A methionine juts from a helix of the target, with leucines and alanines beside it and acidic side chains just beyond. The target is a CheY-like response regulator receiver domain from Novosphingobium, and its partner here is an 82-residue minibinder. All structures and outcomes that follow come from computation, not from experiment.

The target's sequence: MTATIKEPPLVLVVEDGLLVAMAIEDALLERGFGVQVATTLARAEEIITQNLPQAALLDLQLPDGHSVELARRLHEAGCRVAISSALDSGEVFESCHFAARFGKPASPDLLADWVASVTDAGMPNPACPSPGTG

The starting binder: QSYTLREAGEEIIELFARNGSPLSEEVQRAILRHGDIDDREGLRDVLVRLSEEELSRYLQAFASEGIYYFSWLVRRERERAQ

This is the structural model for those sequences.
Amino acid sequence: MTATIKEPPLVLVVEDGLLVAMAIEDALLERGFGVQVATTLARAEEIITQNLPQAALLDLQLPDGHSVELARRLHEAGCRVAISSALDSGEVFESCHFAARFGKPASPDLLADWVASVTDAGMPNPACPSPGTG
Amino acid sequence: QSYTLREAGEEIIELFARNGSPLSEEVQRAILRHGDIDDREGLRDVLVRLSEEELSRYLQAFASEGIYYFSWLVRRERERAQ
């Protein structure tokens, strides 16, 4: 009957290398996702406050700290989280067992396919509920 | 957005300069022009037109995260052009 235009889920990419971010963004855009990029944790926090993404691709180490706490907050808010880390340092974030893990460098296609698998799992979600602190 | 296409273009230009193989002034201006007008498709077209010799020398000189993703961008755009 009526074709329904599928609204793209929003994906957050937290990555301080602009070539890295551009490549990942391109792979996501090719698949129809909306994308916001942050090059620091502080900027990522601002973005999250305004728009909760349905999925997030986080570099583990950023100029202003590690993304572990941000990853936990996103997960608790219902966002699907993946963390990219340098080889052999992945064991340091055991407290992020909820997150998919990718070794660096990760193929932009691999990352974008993962996002598609976790956001197209049968249903677009409305904006993820923000579970207040209560 | 946290970055502009102009800033990404500057990083590409710097990557080649750091590698000892600076892009020609004509290519640099094209990159920055497309970045200034947020023309992502035009920027990709410039990347496809980079000589194979320039790209090959760059890839041989550095193995880094930047080189990996730059190569991915170029390959993807060449596939789309064909």

Each round makes replacements in the parent, the best binder so far.

## Round 1: Tyr3 and Tyr69

Binder Tyr3 rests on target Leu18 and Val37 and hydrogen-bonds to Glu25. Binder Tyr69 lies among target Leu19, Val20, Ala23, Pro105 and Pro108, hydrogen-bonding to the Ala106 backbone. Would Tyr3Phe/Tyr69Asn bind any differently from the parent?

Yes, more weakly, the prediction says, and with no trustworthy pose. Losing both hydroxyls and one ring plausibly costs hydrogen bonds and nonpolar contact. The parent stays.

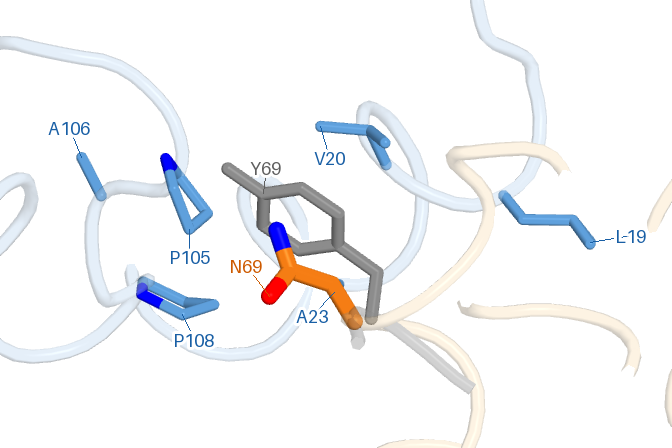
Tyr69Asn, old side chain gray and new orange, with target residues including Leu19, Pro105 and Ala106 in blue. Here and below, any dashes link polar atoms that lie close in one sampled model; some don't hold up in repeat predictions, and the text doesn't count them.

## Round 2: Tyr3 and Arg76

Binder Arg76 forms salt bridges with target Glu30 and Asp109, while Tyr3 holds target Leu18, Glu25 and Val37. Does Tyr3Leu/Arg76Asp improve complementarity?

No, predicted binding worsens, and the pair is dropped. The pose is uncertain, but aspartate would face like charges, and leucine cannot hydrogen-bond to target Glu25.

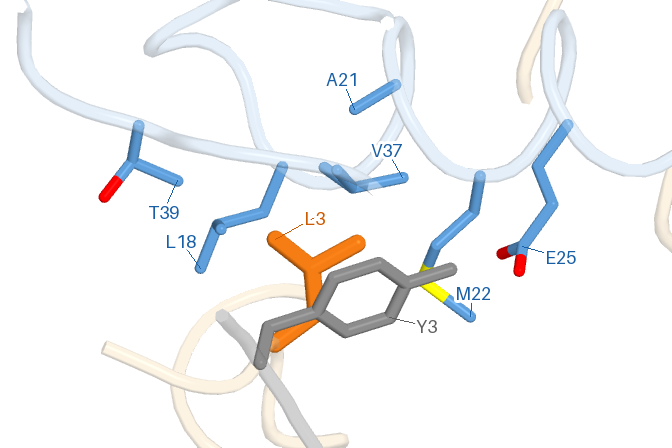
Tyr3Leu with target Leu18, Met22, Glu25 and Val37.

## Round 3: Ser2 and His34

Binder Ser2 touches target Ala38 and hydrogen-bonds to Arg43 and the Val37 backbone; binder His34 has no lasting contact. If Ser2Gly/His34Arg were the only difference, would binding stay the same?

No, it is predicted to increase, and this becomes the parent. Gly2 only grazes target Val37 and Thr39 and Arg34 stays clear, but binder Tyr3 now reaches target Met22. Perhaps glycine's flexibility lets its neighbor settle, though neither replacement is tested alone.

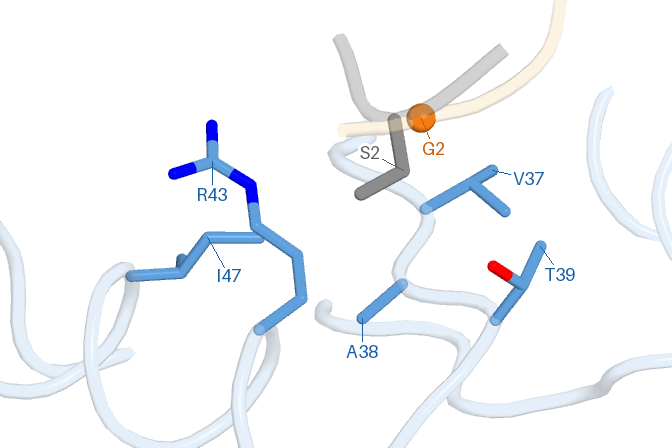
Ser2Gly with target Val37, Ala38, Thr39 and Arg43.

## Round 4: Glu7

Binder Glu7 just brushes target Leu18. What happens to binding with Glu7Asp?

It probably deteriorates, and the model finds no reliable pose. So faint a contact explains little, although aspartate generally suits a helix less well. Glu7 stays.

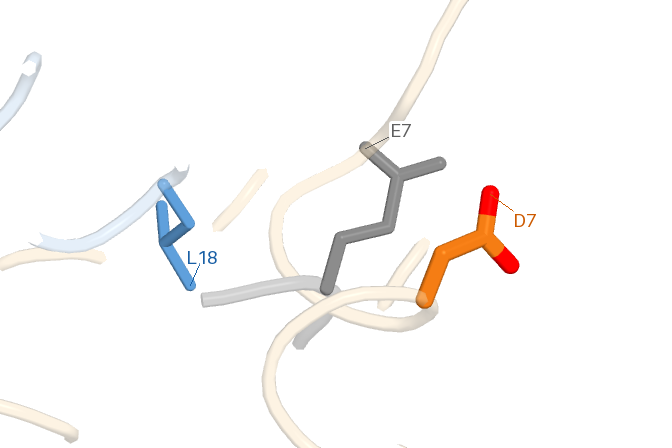
Glu7Asp with target Leu18.

## Round 5: Gln1 and Leu47

Neither Gln1 nor Leu47 of the parent keeps a hold on the target. Would Gln1Ser/Leu47Met change binding?

Yes, it is predicted to strengthen, and both are kept. Ser1 skims target Val37 and Met47 skims target Leu19. The gain may be indirect: binder Arg44 now meets target Met22, binder Phe70 meets target Leu19, and binder Arg80 pairs with target Asp26.

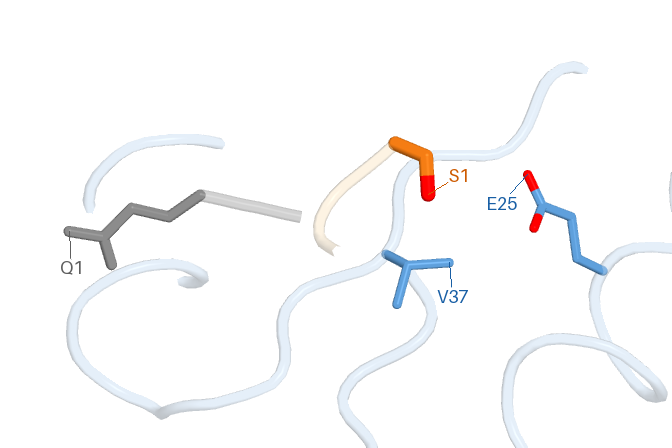
Gln1Ser with target Glu25 and Val37, the old binder laid onto the new pose.

## Round 6: Ile31 and Leu50

Binder Ile31 and Leu50 have no lasting contact with the target. Does Ile31Leu/Leu50Val improve the fit?

Yes, computed binding improves, giving a new parent. Neither newcomer engages the target, but binder Leu43 regains a contact with target Met22 that the starting design had. Repacking within the binder could be responsible.

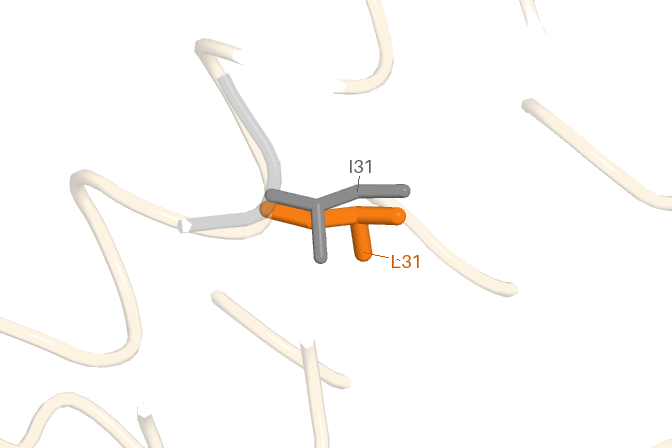
Ile31Leu, with no target residue near enough to draw.

## Round 7: Ala8 and Tyr69

Binder Ala8 grazes target Leu18, and Tyr69 fills the space between target Leu19 and Pro108. Would binding stay the same with Ala8Glu/Tyr69Trp?

No, it is predicted to fall sharply, with no dependable pose. Glutamate would bring charge to a nonpolar patch, and tryptophan may not fit where tyrosine does. Neither is kept.

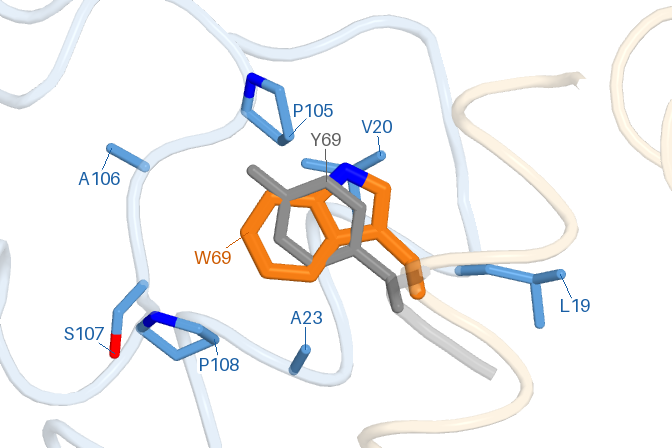
Tyr69Trp with target Leu19, Val20, Ala23, Pro105 and Pro108.

## Round 8: Glu54

Binder Glu54 sits in a loop, out of the target's reach. What does Glu54Asn do to binding?

It probably improves it in the model, so Asn54 is carried forward. Asparagine makes no contact either, leaving the interface no explanation to offer.

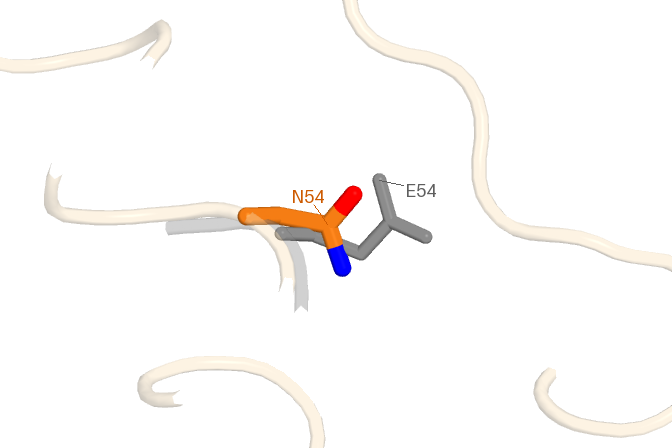
Glu54Asn, with no target residue close by.

## Round 9: Asn54 and Gln60

Binder Asn54 and Gln60 both lie off the interface. Would Asn54Gln/Gln60Arg bind any differently?

Yes, more weakly by prediction, and the parent stands. Neither new side chain engages the target, so the cause is unclear.

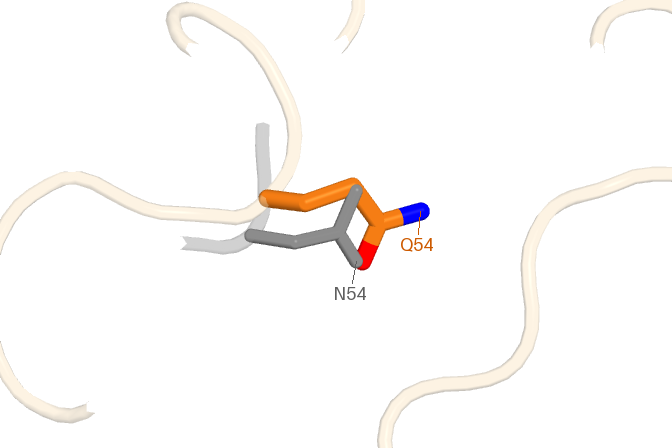
Asn54Gln, with no target residue in range.

## Round 10: Glu65 and Leu73

Binder Glu65 touches target Val20 and pairs with Lys104, though it also lies near acidic Glu15. Binder Leu73 covers target Met22 and Ala23. Does Glu65Ala/Leu73Ala improve complementarity?

No, predicted binding is far worse, and both are rejected. The alanines seem too short to reach the target. Binder Leu43 and Arg44 also leave target Met22, and binder Arg76 no longer lies against target Glu30.

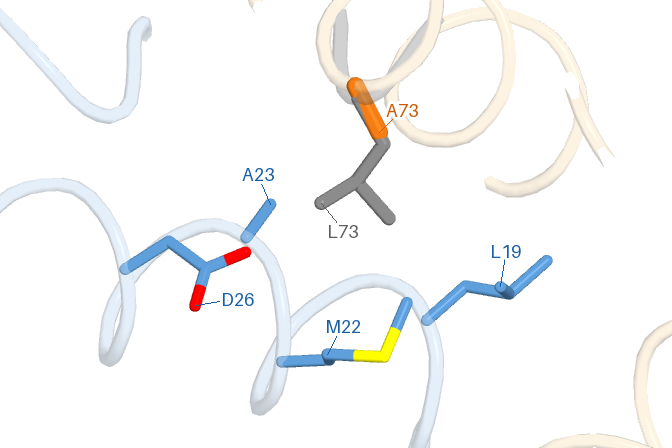
Leu73Ala with target Leu19, Met22, Ala23 and Asp26.

## Round 11: Glu11 and Tyr69

Binder Glu11 rests against target Leu18 and hydrogen-bonds to the backbone of Leu18 and Leu19. Binder Tyr69 bonds to the target's Ala106 backbone from its nonpolar niche. Would Glu11Asp/Tyr69Phe leave binding unchanged?

No, a large drop is predicted, without a credible pose. Aspartate may fall short of the backbone and phenylalanine has no hydroxyl, so either anchor could be failing. The parent remains.

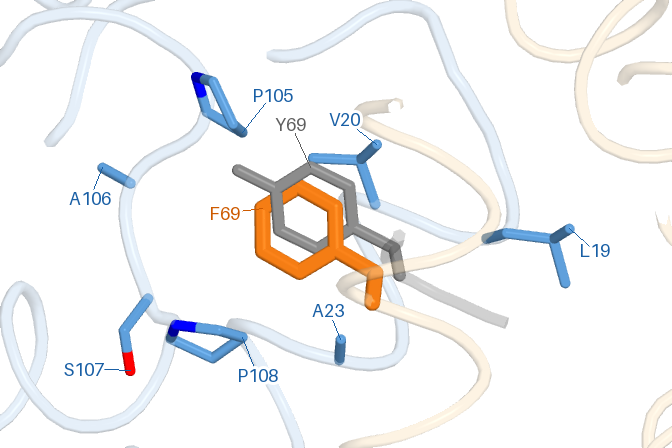
Tyr69Phe with target Leu19, Val20, Pro105, Ala106 and Pro108.

## Round 12: Met47 and Arg76

Binder Met47 brushes target Leu19. Binder Arg76 bridges target Glu30 and Asp109, with target Arg31 nearby. What happens with Met47Ile/Arg76Gly?

Binding probably deteriorates, by a large computed margin, and the pair is discarded. Ile47 merely grazes target Met22, Gly76 holds nothing, and binder Glu65 slips off target Val20. Glycine gives up the salt bridges and may also loosen the helix.

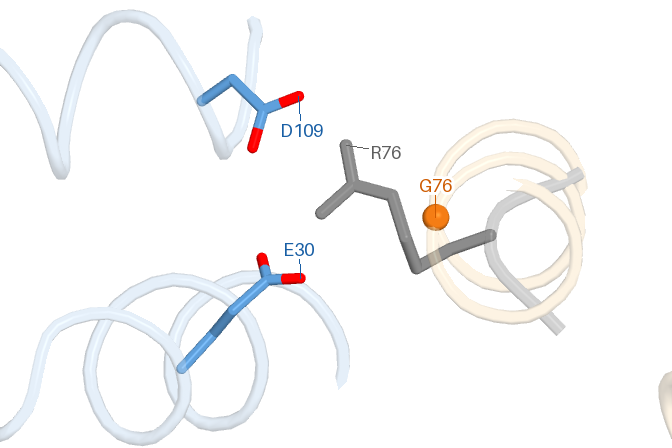
Arg76Gly with target Glu30 and Asp109.

## Round 13: Tyr3 and Tyr69

Binder Tyr3 now spans target Leu18, Met22 and Val37 and bonds to Glu25, while Tyr69 keeps its niche and its bond to target Ala106. Would Tyr3His/Tyr69Phe bind differently?

Yes, far more weakly in the prediction, so both tyrosines stay. His3 touches only target Leu18 and Thr39. Phe69 keeps the nonpolar contacts but loses the hydrogen bond, and binder Arg40 and Arg44 lose contact with target Met22. The hydroxyls may help position the whole binder.

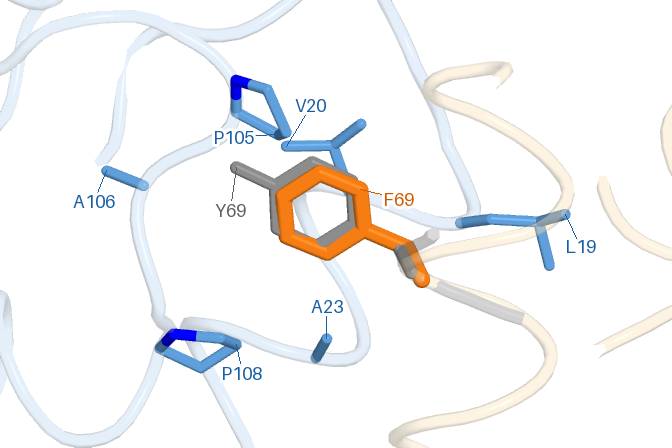
Tyr69Phe with target Leu19, Ala23, Pro105 and Ala106.

## Round 14: Ala8 and Ser21

Binder Ala8 lightly touches target Leu18, and binder Ser21 has no lasting contact. Does Ala8Val/Ser21Ala improve complementarity?

Yes, modelled binding improves, and this is the new parent. Val8 reaches target Met22, as does binder Met47, and binder Tyr3 adds target Ala21. The binder's own Ala21 stays clear. Extra nonpolar bulk at position 8 is the likelier cause, though it is not isolated.

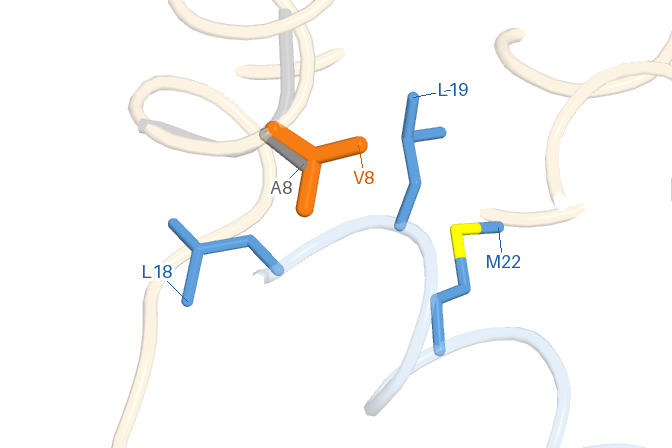
Ala8Val with target Leu18, Leu19 and Met22.

## Round 15: Gly2 and Arg76

Binder Gly2 makes a backbone-to-backbone hydrogen bond with target Val37, and Arg76 pairs with target Glu30 and Asp109. Would binding hold steady with Gly2Ile/Arg76Tyr?

No, it is predicted to fall steeply, and neither is kept. Ile2 leans on target Val37 and Arg43, Tyr76 touches target Pro108 and hydrogen-bonds to Asp109, and binder Val8 and Glu11 gain contacts. These apparently cannot repay the lost salt bridges, the lost backbone bond and a looser hold on target Met22.

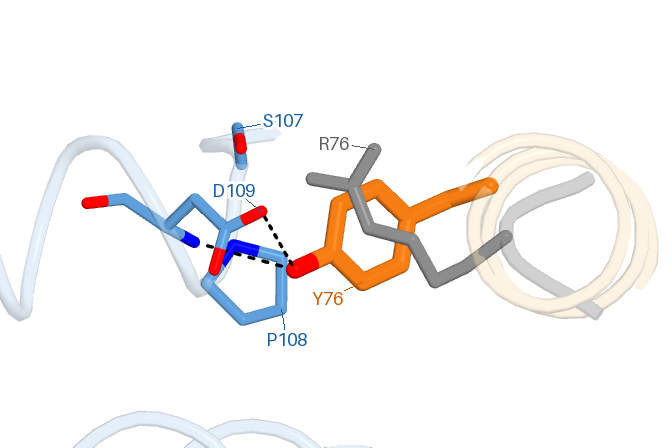
Arg76Tyr with target Ser107, Pro108 and Asp109, the old binder laid onto the new pose.

## Round 16: Arg40 and Leu73

Binder Arg40 lies along target Met22, hydrogen-bonds to its backbone and pairs with Glu25 and Asp26. Binder Leu73 covers target Met22 and Ala23. What follows from Arg40Asn/Leu73Gln?

Binding probably deteriorates, and greatly in the model, so the parent stays. Gln73 keeps leucine's contacts and bonds to the target's Met22 backbone, but Asn40 disengages, and binder Gly2 loses its bond to target Val37. Losing arginine's reach and charge is the likelier cost.

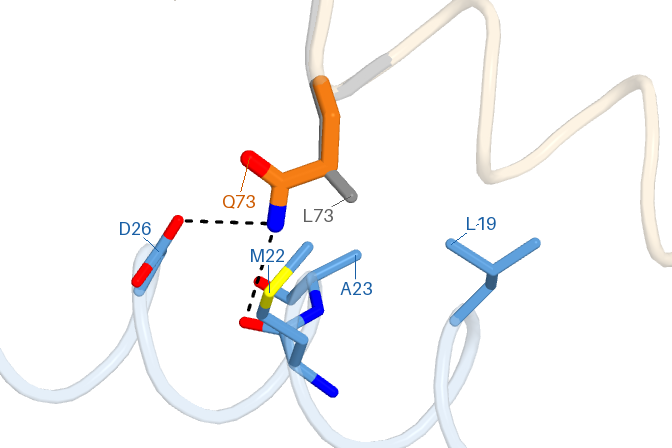
Leu73Gln with target Leu19, Met22, Ala23 and Asp26.

## Round 17: Arg76 and Arg80

Binder Arg76 and Arg80 both pair with target Glu30, and Arg76 also with target Asp109. Would Arg76His/Arg80Asn bind any differently?

Yes, predicted binding is weaker, and the arginines remain. Both shorter, largely neutral side chains only skim target Glu30, which suggests this acidic edge needs long, positive partners. Binder Gly2, Met47 and Tyr68 also lose contacts.

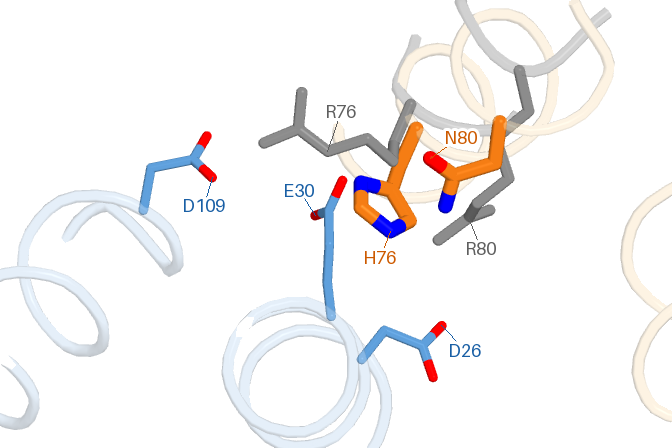
Arg76His/Arg80Asn with target Asp26, Glu30 and Asp109.

## Round 18: Glu7 and Arg80

Binder Glu7 grazes target Leu18, and Arg80 pairs with target Glu30. Does Glu7Asp/Arg80Glu improve the match?

No, computed binding worsens, and both are dropped. Asp7 still grazes target Leu18, Glu80 sets like charge against target Glu30, and binder Met47 leaves target Met22. Repulsion is plausible, but Glu7Asp alone already fared worse.

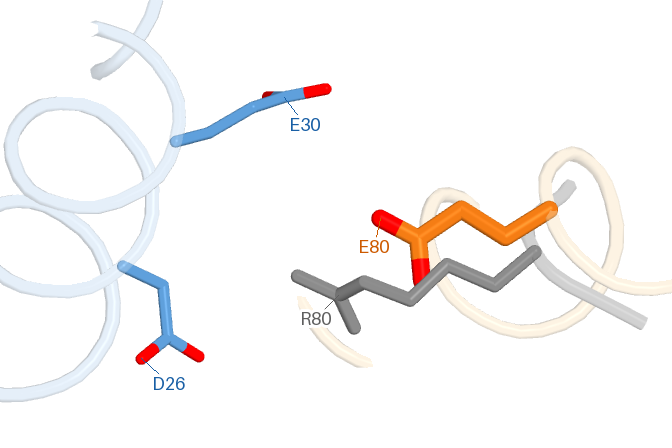
Arg80Glu with target Asp26 and Glu30.

## Round 19: Trp72

Binder Trp72 spreads over target Ala23, Asp26, Ala27, Pro108 and Asp109, hydrogen-bonding to Asp109. If Trp72Val were the only difference, would binding stay the same?

No, it is predicted to decrease, so Trp72 stays. Valine reaches only target Pro108. Binder Arg76 picks up target Ala27, but binder Arg40, Tyr68 and Tyr69 each lose a contact. This lone replacement suggests that the indole's breadth and hydrogen bond suit the spot.

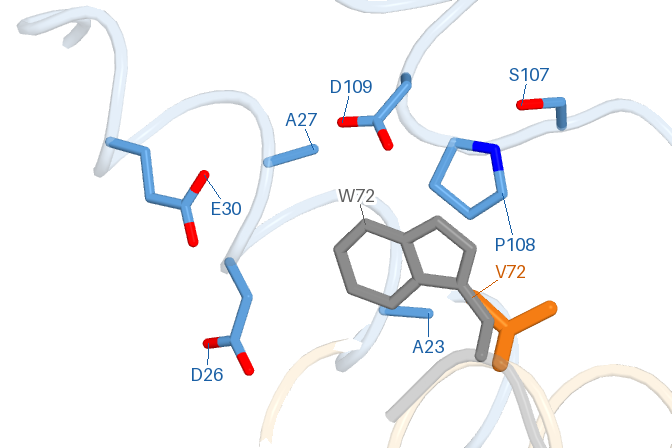
Trp72Val with target Ala23, Asp26, Ala27, Pro108 and Asp109.

## What the target asks of a binder

The best design is that of round 14, carrying Gln1Ser/Ser2Gly/Ala8Val/Ser21Ala/Ile31Leu/His34Arg/Leu47Met/Leu50Val/Glu54Asn. Its modelled interface is confident, and its predicted binding is far better than at the start.

Its sequence: SGYTLREVGEEIIELFARNGAPLSEEVQRALLRRGDIDDREGLRDVMVRVSEENLSRYLQAFASEGIYYFSWLVRRERERAQ

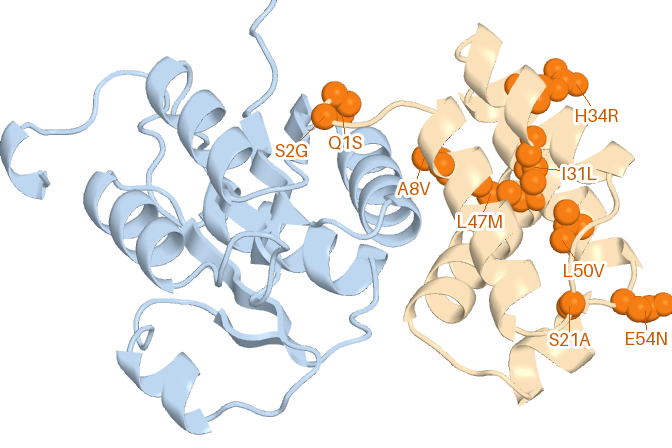
The final complex, target pale blue and binder pale orange, with side chains that differ from the start as orange spheres.

The predictions favor enclosing target Met22 in nonpolar surface, supplied by binder Tyr3, Val8, Leu43, Met47 and Leu73, with Ile12 and Phe70 against target Leu19. They favor aromatic side chains that also hydrogen-bond: binder Tyr3 to target Glu25, Tyr69 to the target's Ala106 backbone, and Trp72 to target Asp109.

The target's acidic Glu25, Asp26, Glu30 and Asp109 appear best met by arginines at binder positions 40, 44, 76 and 80. Binder Glu11 reaches the target's Leu18 and Leu19 backbone, Glu65 pairs with target Lys104, and Gly2 bonds to the target's Val37 backbone.

The predictions argue against shortening these side chains, stripping the tyrosine hydroxyls, or putting acids opposite the acidic edge. Most replacements come in pairs, however, so the evidence for any one of them is usually shared with its partner.